The target is protein MG115 from Mycoplasma genitalium.

Target sequence: MFANLIAEKLQKLQLSVATAESVTGGLLAHCLTSIDGASNYFNGGVIAYNNQVKINLLNVQSSTIANHGAVSSFCAREMAVGVKQKFQADVGIACSGIAGSKAVENKAIGLLFFCIIIGNKAYDFEFEMNQNNRKDNIELFTNKILESFHYLLTKLA

Starting minibinder: MKIEKEEEEGLLALTYKGDDYEVVFYGPSEKSKSKNPKYSVSLWRLDPNDPDGISTEVATTSTSKPISEEEGVELVKKVAKLADEELAKQ

Every structure and change in binding described here is predicted, not measured.

## Mutant 1

What do the binder mutations E8H and S34I do?

The modelled interaction gets slightly stronger. On strand 1, His8 still rests against target Leu5, but replaces a like-charge approach to target Glu8 with a hydrogen bond. In a loop, Ile34 gains contact with target Met1. Either could help, and this mutant becomes the working design.

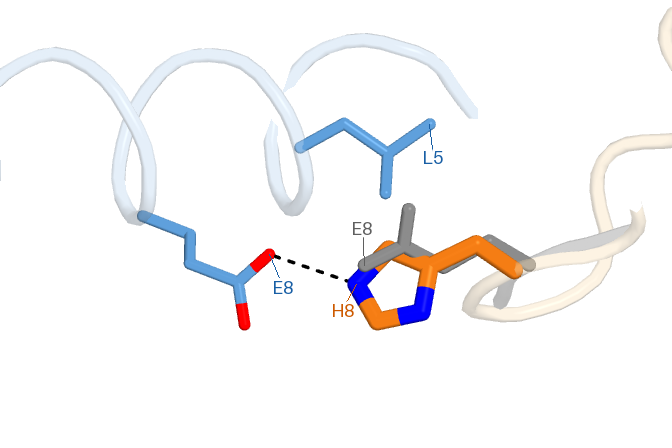
E8H beside target Leu5 and Glu8, with the old side chain gray, the new one orange and target residues blue. These views use one predicted model apiece and draw its polar contacts as dashes; some don't hold up in repeat predictions, and the text doesn't count them.

## Mutant 2

How does the working design respond to E7D, E9K and I34D?

The combination is computed to be very unfavorable and is dropped. Binder Lys9 gains a salt bridge to target Glu8 but leaves Leu5, Asp34 loses target Met1, and position 7 has no steady contact either way. The binder shifts, pulling His8 from its partners. The new charge pair apparently cannot repay these losses.

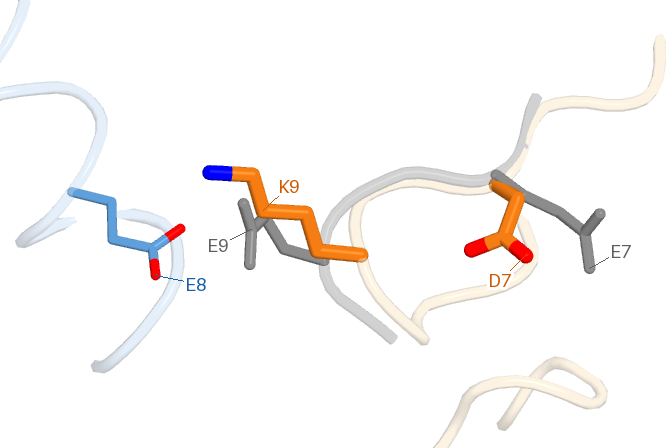
E9K and E7D with target Glu8, the old binder overlaid on the new pose.

## Mutant 3

What follows from K38I and T60S?

Predicted binding is about the same, so neither is kept. On strand 4, Ile38 retains target Asn143 and adds Leu140. On strand 5, Ser60 preserves threonine's hydrogen bond to target Lys144 but, lacking its methyl group, loses packing against Phe127 and Lys144. Gain and loss may cancel.

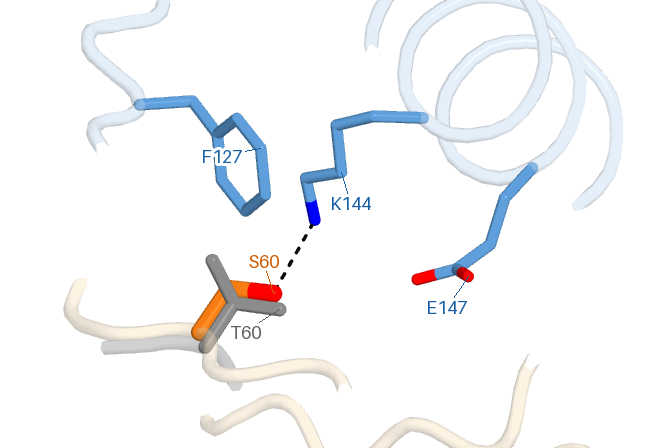
T60S with target Phe127, Lys144 and Glu147.

## Mutant 4

What if H8E accompanies K38I and T60S?

The computed effect is again neutral, and the working design stands. Positions 38 and 60 make the same trade, while binder Glu8 faces target Glu8 without histidine's hydrogen bond. Comparison with the previous mutant suggests that this bond is worth little.

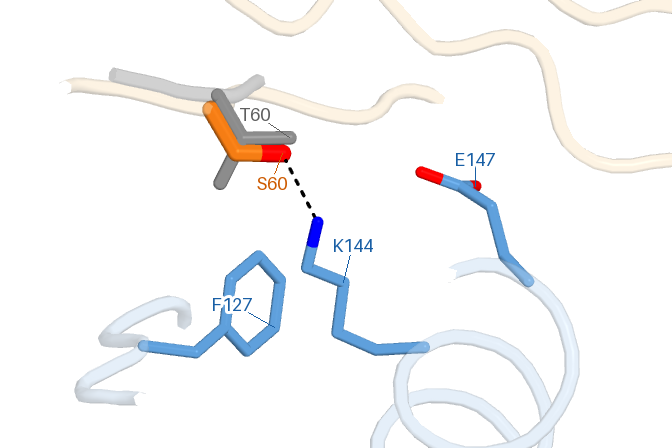
T60S near target Phe127, Lys144 and Glu147.

## Mutant 5

How do Y26W, S40K and S62W fare?

The modelled interaction gets far weaker, and the binder cannot be placed reliably. In the working design, Tyr26 on strand 3 nestles against target Phe2, Glu147 and His150, hydrogen bonding to the histidine. Ser40 on strand 4 hydrogen bonds to target Glu147, and Ser62 only grazes the target. Larger side chains may crowd this region, though none can be blamed alone.

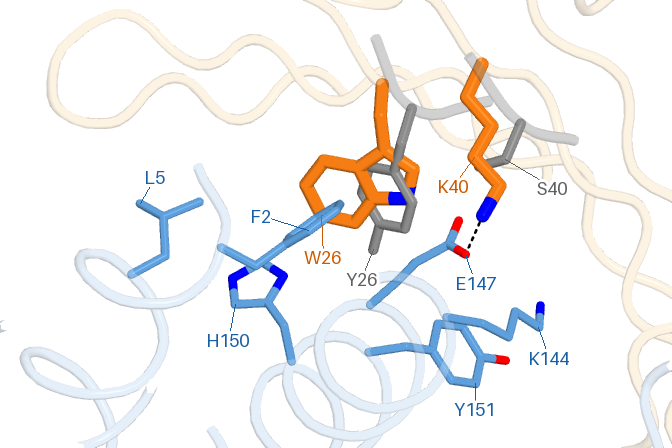
Y26W and S40K among target Phe2, Leu5, Lys144, Glu147, His150 and Tyr151.

## Mutant 6

What happens with Y26S and L46I?

The pair is computed to be strongly unfavorable, leaving no trustworthy arrangement of the complex. Binder Leu46 merely brushes target Tyr151, so the likelier cause is losing the Tyr26 ring, whose broad surface serine cannot replace.

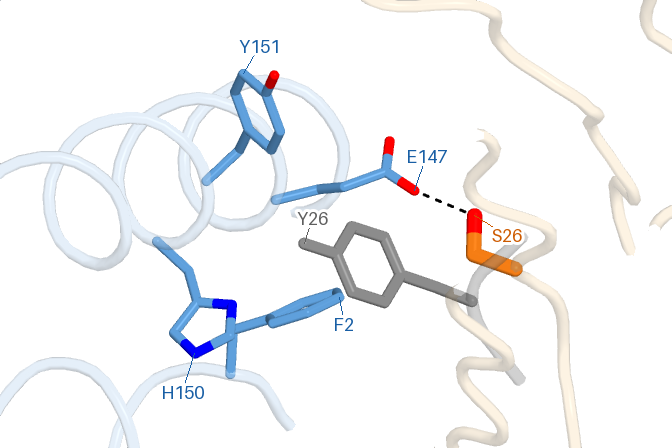
Y26S with target Phe2, Glu147, His150 and Tyr151.

## Mutant 7

What is the effect of H8K with W44V?

The modelled interaction becomes much weaker. Binder Lys8 keeps target Leu5 and forms a salt bridge with Glu8. On strand 4, however, Trp44 spans target Phe125, Tyr151 and Leu152, whereas valine reaches only Tyr151. That lost hydrophobic coverage probably outweighs the charge pair.

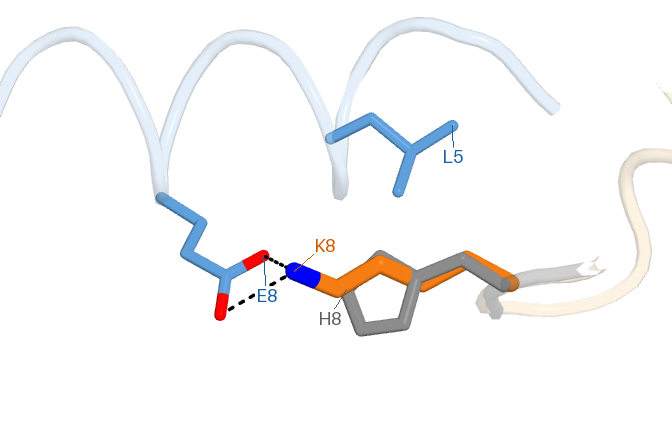
H8K beside target Leu5 and Glu8.

## Mutant 8

Where do S40R, D50F and T61Y lead?

They are computed to be highly unfavorable, and the binder's position becomes uncertain. The mutations remove the Ser40 hydroxyl that bonds to target Glu147 and the Asp50 loop charge that pairs with target Lys121. They also enlarge Thr61, which skims target Met129. Lost polar contacts, added bulk or both could be responsible.

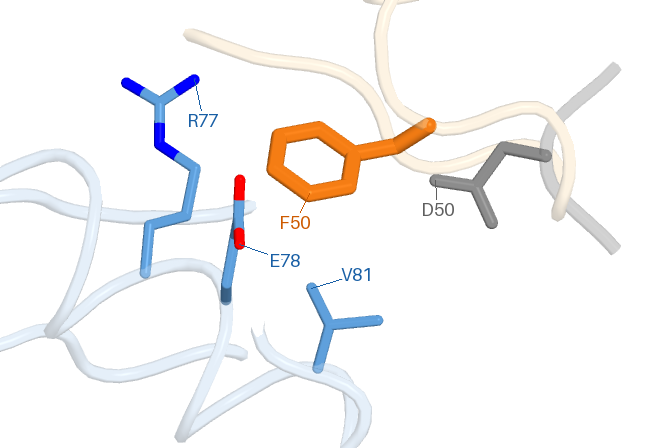
D50F with target Arg77, Glu78 and Val81, the old binder overlaid on the new pose.

## Mutant 9

What comes of H8M, V24H and Y26N?

The modelled interaction weakens sharply, with no dependable pose. On strand 3, Val24 normally lies against target Tyr151, near the binder's Tyr26. Histidine and asparagine plausibly suit this aromatic patch poorly, although methionine also removes the hydrogen-bonding group of His8.

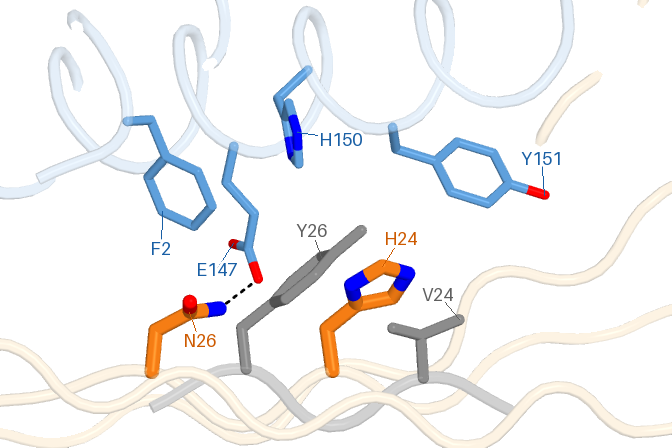
Y26N and V24H with target Phe2, Glu147, His150 and Tyr151.

## Mutant 10

How do K38I, S55G and E57Q change things?

The modelled interaction gets stronger, and all three enter the working design. Binder Ile38 again adds a hydrophobic contact with target Leu140. On strand 5, Gln57 stays against target Phe125, giving up a salt bridge to Lys144 but escaping the like charge of Glu147. Binder Ser62 gains a hydrogen bond to target Lys144. Gly55, like serine, hardly meets target Tyr123, though it might ease its loop's shape. No mutation earns sole credit.

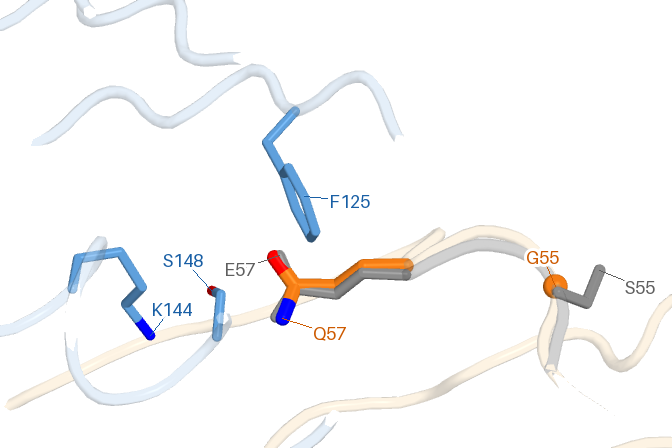
E57Q and S55G with target Phe125, Lys144 and Ser148.

## Mutant 11

What do I34D and Q57E bring?

They are computed to be slightly favorable and are carried forward. Binder Glu57 recovers its salt bridge to target Lys144, along with its proximity to Glu147. Asp34 largely withdraws from target Met1, and Ser62 loses its hydrogen bond. These mixed contacts do not clearly explain the gain, but neither Gln57 nor Ile34 appears essential.

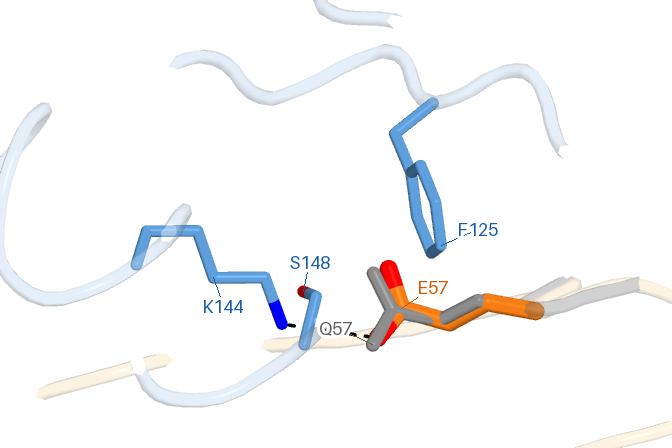
Q57E with target Phe125, Lys144 and Ser148.

## Mutant 12

How does a mutant with G27I, I38S and T61S compare?

Its modelled interaction is weaker, so it is set aside. Binder Ser38 makes a backbone hydrogen bond to target Asn143 but loses isoleucine's packing against Leu140 and Asn143. Positions 27 and 61 have little contact before or after. This points to position 38, though replacing a glycine could also strain strand 3.

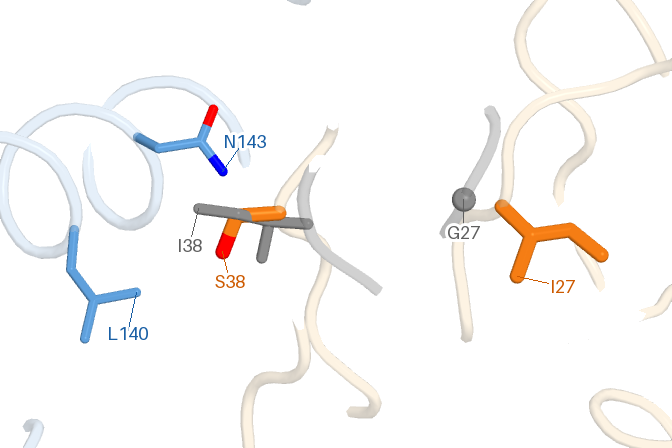
I38S and G27I with target Leu140 and Asn143.

## Mutant 13

What results from W44E and I54L?

The pair is computed to be very unfavorable, and no convincing complex emerges. Glutamate puts a charge where binder Trp44 covers hydrophobic surface, probably the main cost. Leucine might also disturb the fit of loop residue Ile54 against target Tyr123, Leu152 and Lys155.

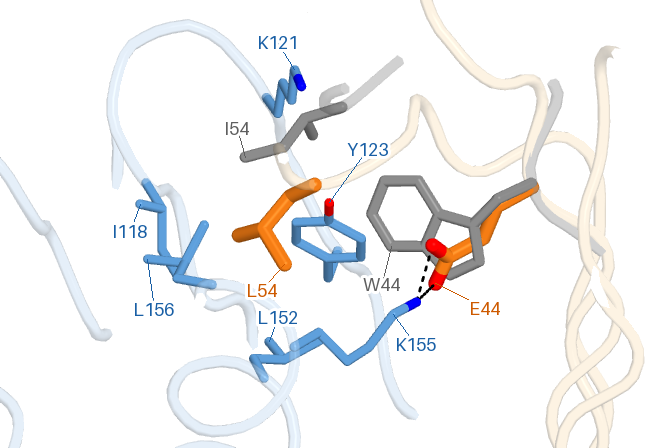
I54L and W44E with target Ile118, Lys121, Tyr123, Leu152, Lys155 and Leu156, the old binder overlaid on the new pose.

## Mutant 14

What about P28A and D52N?

Predicted binding barely moves, and neither is kept. Binder position 28 still just grazes target Met1, and Asn52 leans on target Leu156 as the similarly shaped aspartate does. Binder Asp50 trades its salt bridge with target Lys121 for contact with Tyr123, suggesting that the bridge is dispensable.

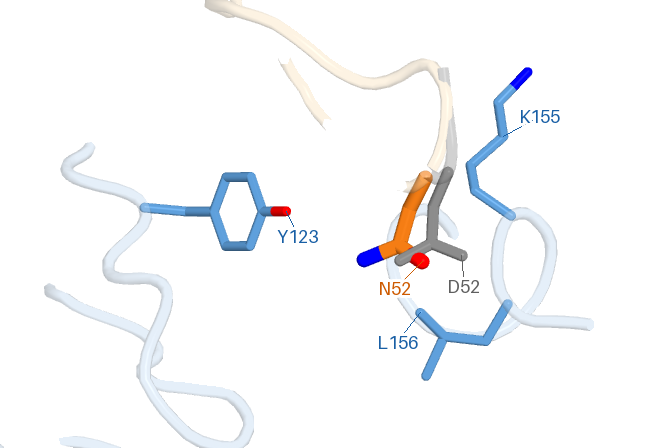
D52N with target Tyr123, Lys155 and Leu156.

## Mutant 15

How do H8E and E57L play out?

The modelled interaction is essentially unchanged, and the working design stays. Binder Glu8 loses the hydrogen bond to target Glu8 but keeps Leu5. Leu57 retains target Phe125 while shedding both attraction to Lys144 and repulsion from Glu147. Packing may matter more than charge at these positions.

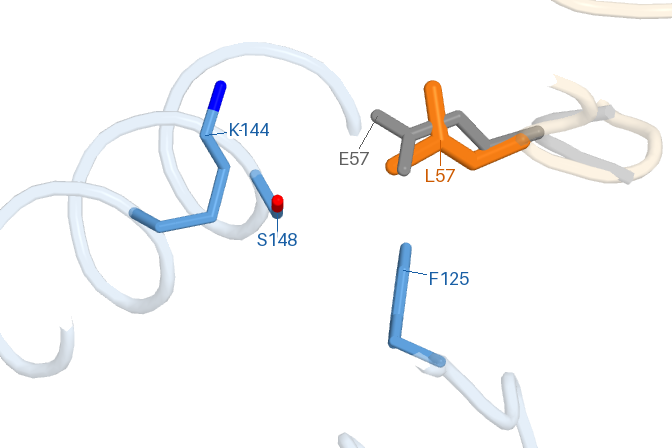
E57L with target Phe125, Lys144 and Ser148.

## Mutant 16

What do S40R, W44M and I54W do together?

They are computed to be strongly unfavorable, with the binder's placement in doubt. Methionine lacks the broad ring of Trp44, while arginine and tryptophan may overfill the spaces held by Ser40 and Ile54. Their effects cannot be separated.

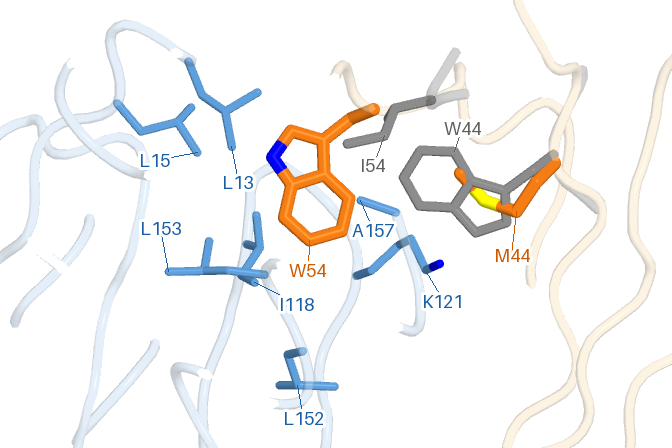
I54W and W44M with target residues including Ile118, Lys121 and Leu152, the old binder overlaid on the new pose.

## What MG115 wants from a binder

Mutant 11 is the best overall, with predicted binding far stronger than at the start. It carries E8H, S34D, K38I and S55G.

Final sequence: MKIEKEEHEGLLALTYKGDDYEVVFYGPSEKSKDKNPIYSVSLWRLDPNDPDGIGTEVATTSTSKPISEEEGVELVKKVAKLADEELAKQ

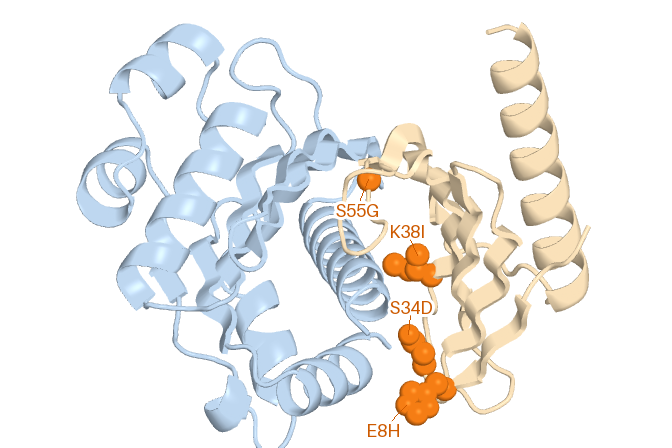
The final complex, with the target pale blue, the binder pale orange and side chains that differ from the start as orange spheres.

The predictions favor a binder sheet with large aromatics at its center: Tyr26 against target Phe2, Glu147 and His150, and Trp44 across target Phe125, Tyr151 and Leu152. Around them, they favor aliphatic side chains, with Leu11 on the target's N-terminal residues, Val24 on Tyr151, Ile38 on Leu140 and Ile54 on Tyr123. Small hydroxyl-bearing residues appear to suit binder positions 40 and 60, which hydrogen bond to target Glu147 and Lys144 respectively.

Binder positions 8, 34, 52 and 57 seem more forgiving. Although the mutations come in groups, the predictions argue against replacing Tyr26 or Trp44, putting a long basic side chain at position 40, shrinking Ile38, or giving up hydrophobic packing for a salt bridge.